Designing a nanobody against GrpE

The target is Protein GrpE from Actinomycetes.

Target sequence: MDNLRKRYARELDRERAAERSRVAGAWLPVVDNLERAIGHAGDRSDAVIEGVRSILENALQVLEQLGFPRDAEAGVPFDPGRHEVVSVVDHPDSAPGTVLEVLRPGYGEGSRQLRPAAVVVSRRGE

Starting nanobody sequence, numbered sequentially along the chain: QVQLQESGGGLVQPGGSLRLSCAASGTSSPISSMGWYRQAPGKERELVASIRSSGSTRYAESVEGRFTISRDNVKNTLYLQMNSLKPEDTAMYYCRDDLFQSWGQGTQVTVSS

Backbone model:
């Protein structure tokens, strides 16, 4: 009885975590489109654009609170658990494998990663 | 639009301290990740420290234990306390708002005798 209850509890926890990730992941295209809309607005700061920015900030905070923080850090060593390389560029004075630019943000971390950040990394010129 | 302005740079001797400030202005308070970056001549801009909306922080290995990132949400200001400064810390320092993809103009930190 106790072994079956422990096994059932672990299976429920795993299923809940998997469902949370699936649902959050399904929202990422919506979040990406909000970011794209803000990027297209340029210098506009009217009430509609400010409202969209506020919505995006709230969505990102909700994702972080659920365990899926946005990853757009640059200047860090490349980590295949966090990043997906899109291109490599020569940089004579950079340490090899440094993230130079984040082209698309990642979400989540560790075993709860929804997607890696898409990055440009340095290639060392010795 | 978020506009960022760094201040607090200057010339300091090795072992000294500086506190950088980044004033954020705009119609909304930043809630996302913010970070301090630096760029030495001939090198790429690199992350020095970051802070998430939750208050969680990260540091480059080269500054961990010496630098402290923090922010004041009332003043909309990001800080970098830099202690035990070394000549290797000489660089132009920039703050960045990851959400709005905004950069400041930078503040120069020079560590030499």
């Amino acid at each position: 009885m106790d072994n079956l209850r422990k096994r059932y509890a672990r299976e429920l926890d795993r299923e809940r975590a998997a469902e949370r990730s699936r649902v959050a992941g399904a929202w990422l295209p919506v979040v990406d489109n909000l970011e794209r809309a803000i990027g297209h607005a340029g210098d506009r700061s009217d009430a509609v654009i400010e409202g969209v920015r506020s919505i995006l900030e709230n969505a990102l905070q909700v994702l972080e609170q659920l365990g899926f923080p946005r990853d757009a850090e640059a200047g860090v060593p490349f980590d295949p658990g966090r990043h997906e390389v899109v291109s490599v560029v020569d940089h004579p004075d950079s340490a090899p494998g440094t993230v130079l630019e984040v082209l698309r943000p990642g979400y989540g971390e560790g075993s709860r990663q929804l997607r890696p950040a898409a990055v440009v990394v340095s290639r060392r010129g010795e | 639009q978020v506009q960022l302005q760094e201040s607090g740079g200057g010339l300091v001797q090795p072992g000294g301290s500086l506190r950088l400030s980044c004033a954020a202005s705009g119609t909304s308070s930043p809630i996302s990740s913010m970070g301090w970056y630096r760029q030495a001549p001939g090198k790429e801009r690199e992350l020095v420290a970051s802070i998430r909306s939750s208050g969680s922080t990260r540091y480059a290995e080269s500054v961990e234990g010496r630098f402290t990132i923090s922010r004041d949400n009332v003043k909309n200001t990001l800080y970098l306390q830099m202690n035990s400064l070394k000549p290797e810390d000489t660089a132009m320092y920039y703050c960045r708002d990851d959400l709005f993809q905004s950069w400041g103009q930078g503040t120069q930190v020079t560590v030499s005798s």

Every structure and outcome here comes from a computer prediction, and none was measured in an experiment.

1. What does R52I, in CDR2 of the starting nanobody, do to binding? Result: It is predicted to weaken binding greatly. Binder R52 rests against target E64 and P69 and forms a salt bridge with target E109, whereas the mutant cannot be placed reliably on the target. Isoleucine probably lacks the reach and positive charge that suit this acidic patch. The starting design remains the current lead.

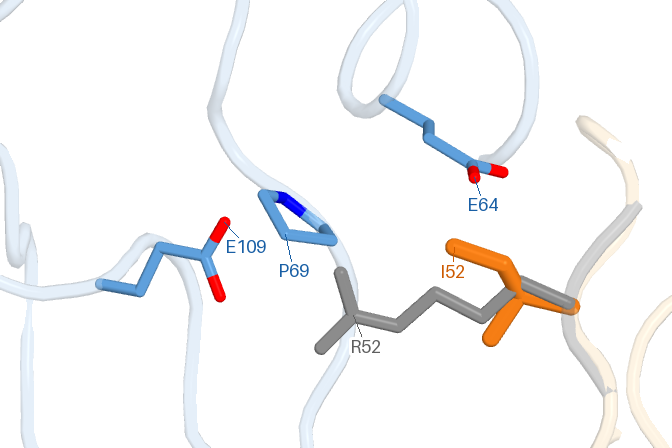
R52I is overlaid on the earlier pose near target E64, P69 and E109, with the old side chain gray, the new one orange and target residues blue. In every panel, a dashed line is a polar contact in that particular model; the discussion ignores those that don't recur across predictions.

2. How does the CDR2 edit R58H compare with the current lead? Result: Computed binding goes down sharply. Binder R58 pairs with the negative charge of target E73, although it also lies near the positive target R82. With histidine, no dependable binding arrangement emerges, perhaps because a shorter, mostly neutral ring cannot replace a long, positive side chain.

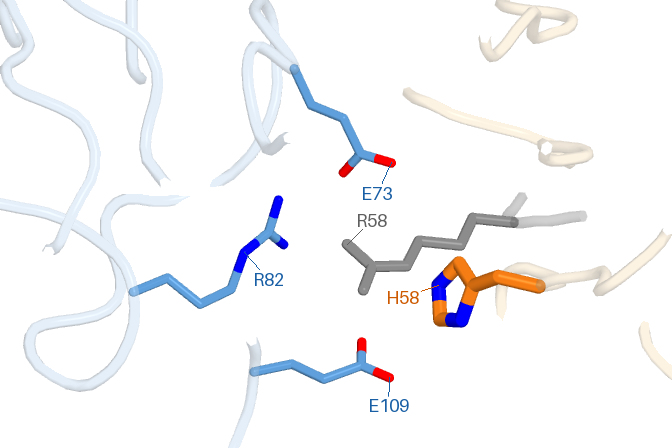
R58H is shown with target E73, R82 and E109.

3. What happens when T27K in CDR1, R58W in CDR2 and D98Q in CDR3 are combined? Result: Predicted affinity decreases steeply. In the current lead, T27 grazes target E50, R58 forms its salt bridge with target E73, and the backbone of D98 hydrogen bonds to target R70. The mutant's placement is uncertain. Losing the charge at binder position 58 may contribute, but the three effects cannot be separated.

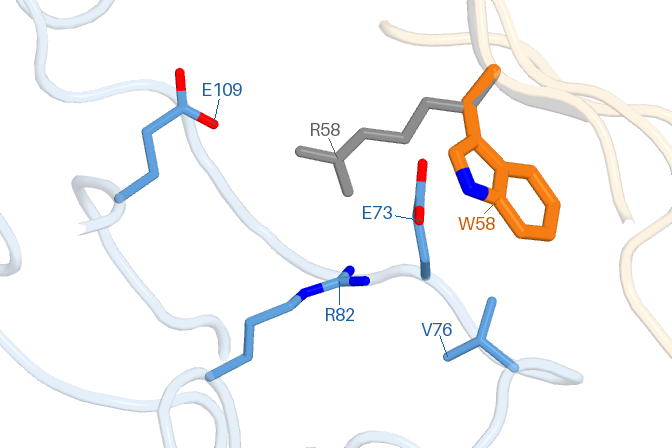
R58W is overlaid on the earlier pose beside target E73, V76, R82 and E109.

4. What is the effect of S54Y in CDR2? Result: The edit is expected to reduce affinity by a wide margin. Binder S54 hydrogen bonds to target E64, and the tyrosine mutant has no convincing fit. Tyrosine keeps a hydroxyl but carries it at the end of a large ring, which suggests that size matters here.

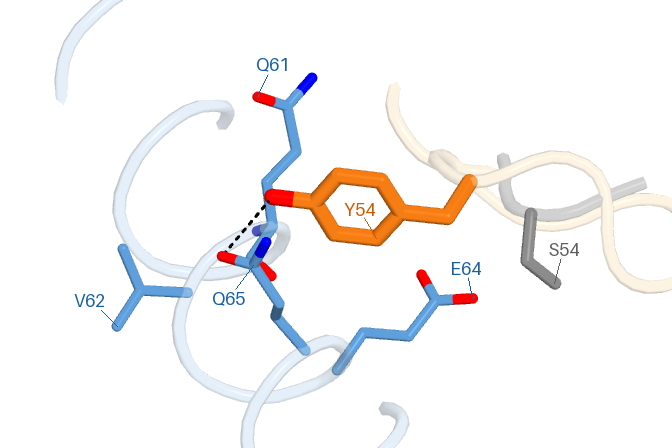
S54Y is shown with target Q61, V62, E64 and Q65.

5. How does a mutant with R58N in CDR2 and R96L and F100Y in CDR3 fare? Result: Computed binding falls a long way. Before the edits, binder R58 pairs with target E73, binder R96 hydrogen bonds to the backbone of target A72, and binder F100 lies against target R53. The new contacts cannot be assigned reliably. Removing two positive charges near an acidic stretch is a plausible cause, though no single edit can be blamed.

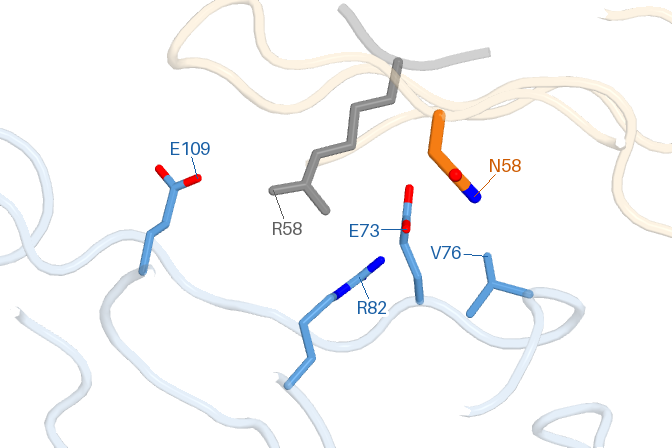
R58N is shown with target E73, V76, R82 and E109.

6. What follows from S50E in CDR2? Result: Binding is predicted to be much weaker. The small hydroxyl of binder S50 hydrogen bonds to target E73, while the mutant yields no trustworthy complex. Glutamate would put a larger, negative group beside that carboxylate, so repulsion and crowding are both likely explanations.

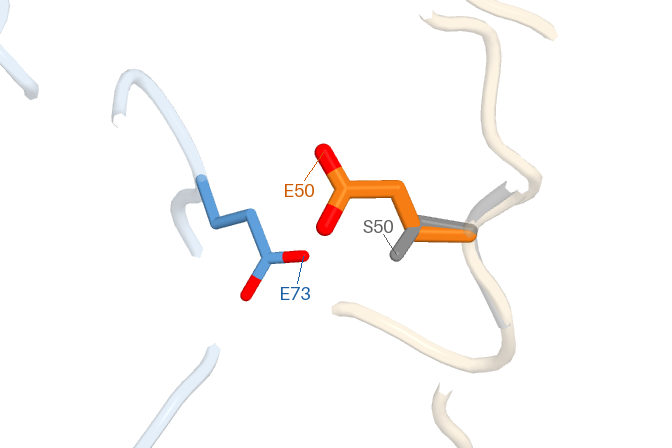
S50E is overlaid on the earlier pose next to target E73.

7. What does R58K in CDR2 do? Result: Predicted affinity is essentially unchanged. Binder K58 lacks arginine's salt bridge with target E73 and still sits near target R82, so that particular bridge appears dispensable. Set beside R58H, this suggests that a long, positive side chain matters more than one exact pairing. The edit is not carried forward.

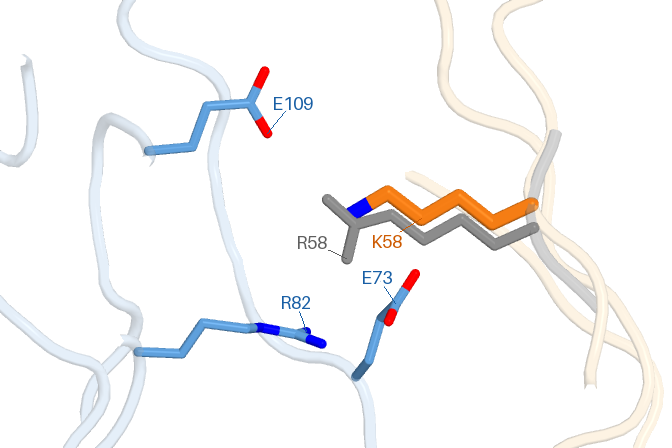
R58K is shown with target E73, R82 and E109.

8. How does binding respond to S29K in CDR1 together with S50Y and S54K in CDR2? Result: The combination is expected to reduce affinity greatly. Binder S29 only brushes target E57, but binder S50 and S54 hydrogen bond to target E73 and E64, respectively. No clear binding mode is found for the mutant. Larger residues may crowd the two CDR2 sites, although the share of each edit is unknown.

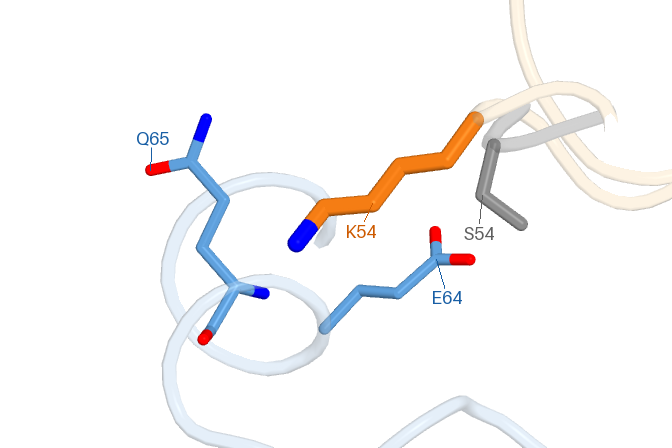
S54K is shown with target E64 and Q65.

9. What comes of combining S50L in CDR2 with R96G and F100Y in CDR3? Result: Computed binding drops heavily. Leucine and glycine cannot make the side-chain hydrogen bonds that binder S50 and R96 offer to target E73 and the target A72 backbone, and tyrosine alters the ring lying against target R53. The lost polar groups may matter, but the mutant's position is too uncertain to tell.

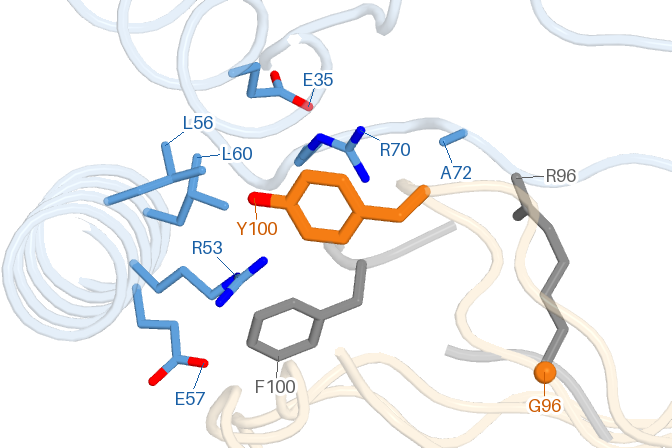
F100Y and R96G are overlaid on the earlier pose near target residues including R53, L56, E57, R70 and A72.

10. What is the effect of D98I in CDR3? Result: It is predicted to strengthen binding greatly. Binder D98 has a backbone hydrogen bond to target R70, whereas I98 only skims target R70, A72 and E73. Elsewhere, binder R52 trades its salt bridge with target E109 for a hydrogen bond to the target R70 backbone, binder S53 gains a hydrogen bond to target Q61, and binder R96 loses its bond to target A72. Since isoleucine itself touches so little, the benefit may come from removing a negative charge near target E73. This mutant becomes the current lead.

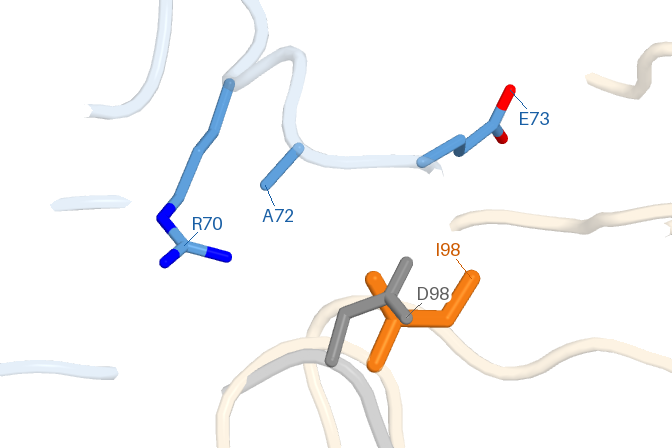
D98I is shown with target R70, A72 and E73.

11. How does F100W in CDR3 affect the current lead? Result: Predicted affinity increases. Binder F100 sits against target I38 and R53, and W100 keeps both contacts, extends to target L56 and E57, and hydrogen bonds to E57. The larger ring and its NH group seem to suit this partly nonpolar, partly charged helical surface. Binder R52 returns from the target R70 backbone to target E109, binder S53 switches its hydrogen bond from target Q61 to E64, and binder S54 adds a backbone bond to E64. Binder L99 loses contact with target L56. The current lead now carries D98I and F100W.

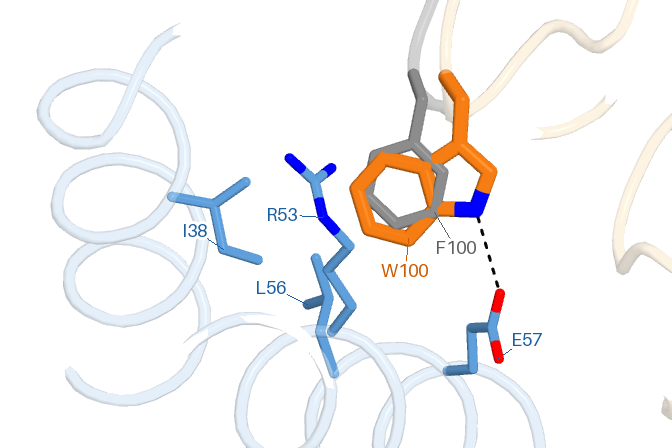
F100W is shown with target I38, R53, L56 and E57.

12. What happens with R52N and R58D in CDR2 plus L99E in CDR3? Result: Computed binding goes down drastically. In the current lead, R52 forms a salt bridge with target E109, R58 forms bridges with target E73 and E109, and L99 nestles against target L60 and R70. The mutant has no reliable placement. Making the binder much more negative opposite these glutamates probably hurts, but the edits are not separated here.

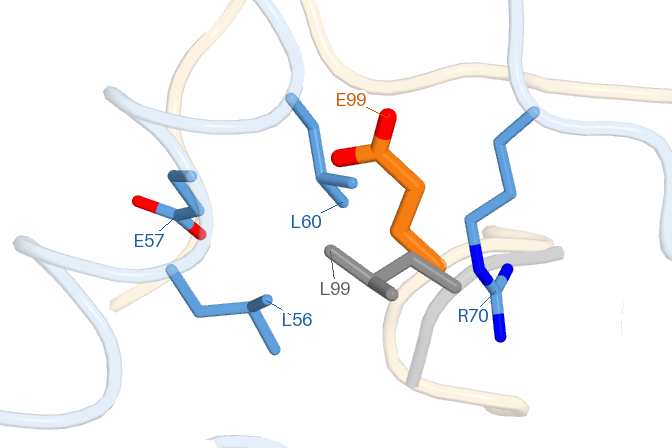
L99E is overlaid on the earlier pose beside target L56, E57, L60 and R70.

13. What does P30S in CDR1 do? Result: Computed binding stays about level. Binder P30 makes only glancing contact with target Q61, and S30 has no consistent contact, so the proline seems to add little at this edge of the interface. The current lead is unchanged.

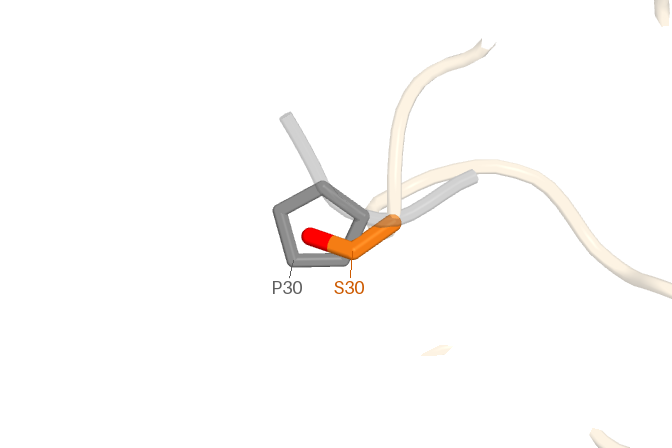
P30S is shown, with no target residue near enough to draw.

14. How does L99E in CDR3 fare on its own? Result: A large decrease in affinity is predicted. Binder L99 lies against target L60 and R70, and with glutamate the complex is no longer well defined. Although glutamate could in principle pair with target R70, the site appears to prefer nonpolar contact with the leucine and the arginine's hydrocarbon stem.

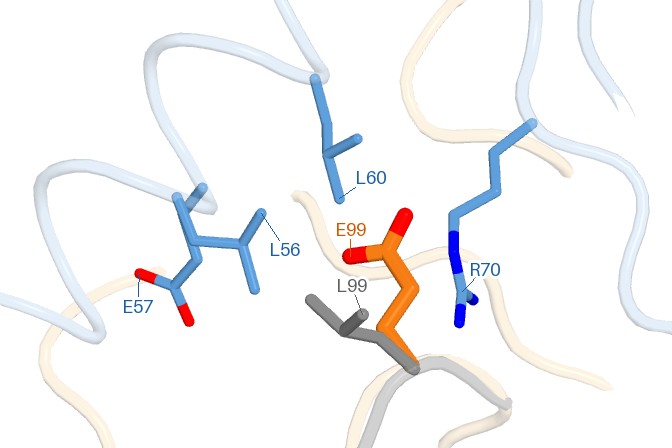
L99E is overlaid on the earlier pose near target L56, E57, L60 and R70.

15. What is the effect of I31G in CDR1? Result: The edit is predicted to weaken binding severely. Binder I31 has no persistent target contact in the current lead, and the mutant cannot be positioned with confidence, so contacts do not explain the loss. One possibility is that isoleucine supports the shape of the loop, which flexible glycine would loosen.

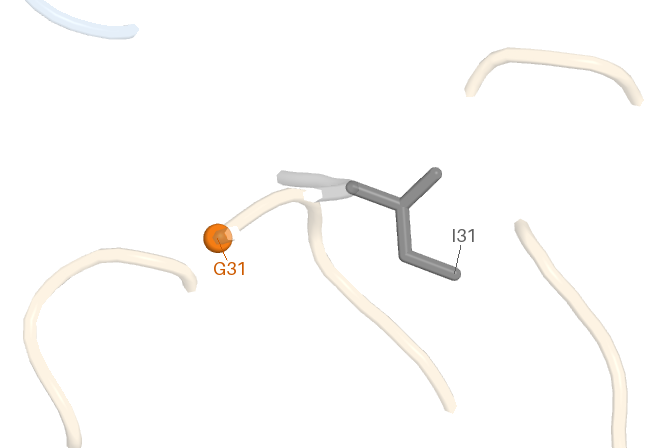
I31G is overlaid on the earlier pose, with no target residue near enough to draw.

16. How does I98Q in CDR3 compare with the current lead? Result: Predicted affinity holds roughly steady. Binder I98 rests on target A72, while Q98 only brushes target R70, A72 and E73. That a neutral polar residue does about as well supports the idea that D98I helps mainly by removing the aspartate. The current lead keeps I98.

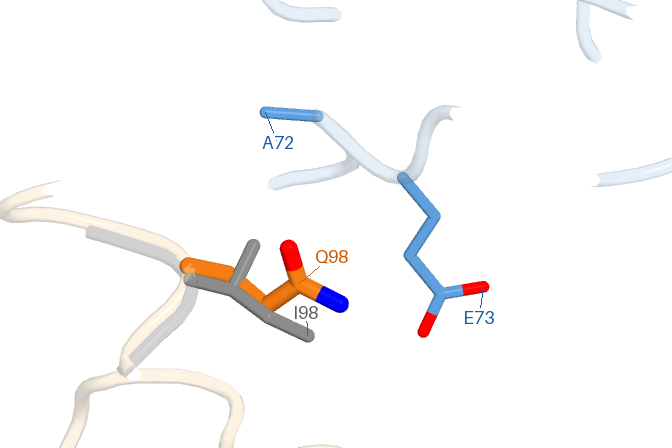
I98Q is shown with target A72 and E73.

17. What follows from R52I and R58G in CDR2 together with I98A in CDR3? Result: Affinity is expected to fall sharply. The edits remove both arginines that pair with target E109, one of which also pairs with target E73, and shorten the side chain touching target A72. No credible binding arrangement remains. R52I is damaging alone in the starting design and may be so here, but the other edits could contribute.

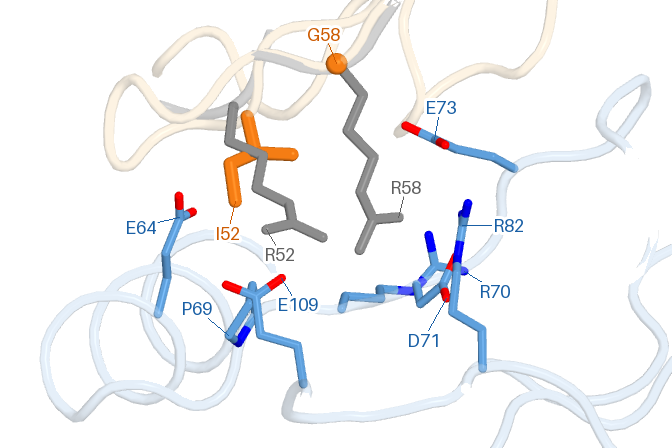
R52I and R58G are overlaid on the earlier pose near target residues including E64, P69, E73, R82 and E109.

18. How does a mutant with P30S in CDR1, S56A in CDR2 and I98T in CDR3 fare? Result: Computed binding goes down greatly. Binder S30 loses proline's light touch on target Q61, position 56 has no stable contact before or after, and T98 only grazes target R70 and A72. Binder I31 gains contact with target E57, but binder L47 loses its packing against target E73, as do binder R52 and S54 against target E64. This wider loosening may explain the loss, which cannot be assigned to one edit.

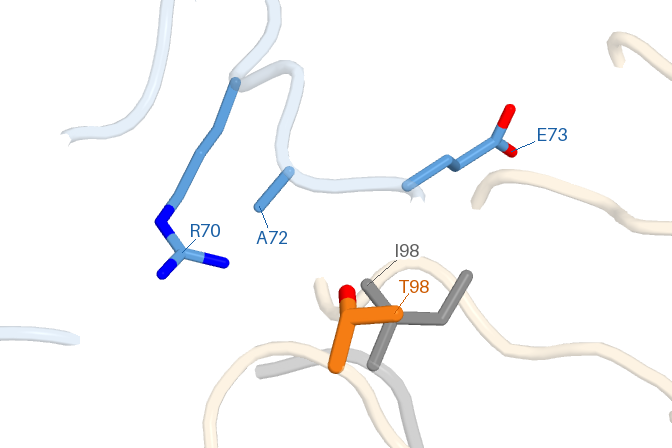
I98T is shown with target R70, A72 and E73.

19. What happens when P30S and S33T in CDR1 are combined with Q101K in CDR3? Result: The combination is expected to enhance affinity. Binder S30 gives up the slight contact with target Q61, T33 newly brushes target E73, and position 101 makes no lasting contact as either residue. Binder I31 gains contact with target E57, but it does so in mutant 18 too, so the contacts offer little explanation. P30S alone is neutral, which points to the other edits or to the combination. This mutant becomes the current lead.

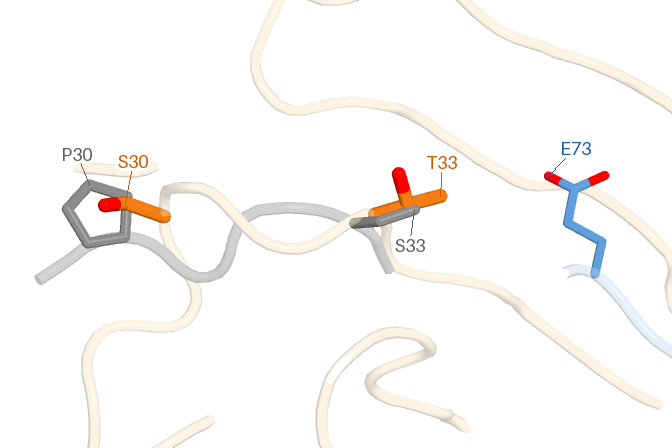
P30S and S33T are shown with target E73.

The best design overall carries P30S, S33T, D98I, F100W and Q101K, and it is predicted to bind far more strongly than the starting nanobody, through a confidently modelled interface.

Final sequence: QVQLQESGGGLVQPGGSLRLSCAASGTSSSISTMGWYRQAPGKERELVASIRSSGSTRYAESVEGRFTISRDNVKNTLYLQMNSLKPEDTAMYYCRDILWKSWGQGTQVTVSS

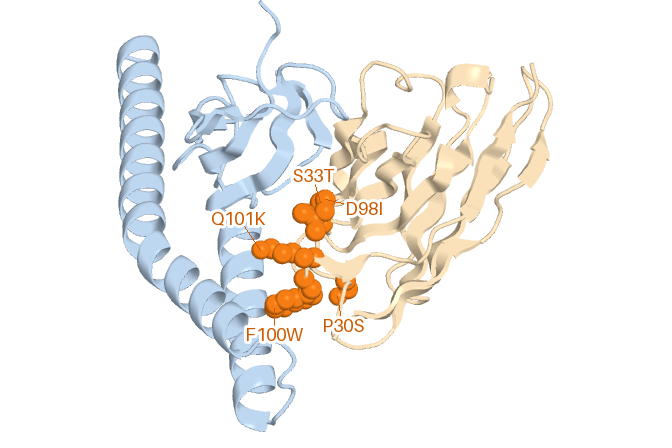
The whole final complex is shown with the target pale blue, the binder pale orange and the side chains that differ from the start as orange spheres.

For this target, the predictions favor a CDR2 that meets acidic residues with long positive side chains and small hydroxyls. Binder R52 and R58 both form salt bridges with target E109 in the final design, and lysine is tolerated at position 58 in the starting design. Binder S50 hydrogen bonds to target E73, while binder S53 and S54 do so to target E64.

In CDR3, they favor an uncharged residue such as isoleucine or glutamine at position 98 near target A72, leucine at 99 against target L60 and R70, and tryptophan at 100 across target I38, R53, L56 and E57. In CDR1, I31 lies against target E57 and Q61. Binder S30, T33 and K101 are favored only as a set. The framework also takes part, with binder Y37 on target A74, binder E44 on target H91 and D93, and binder L47 along target E73, G75 and V76, though no edit tests these positions.

The predictions argue against replacing binder R52 or R58 with neutral residues, placing an acidic side chain at binder position 50, 98 or 99, adding bulk at 54, or putting glycine at 31.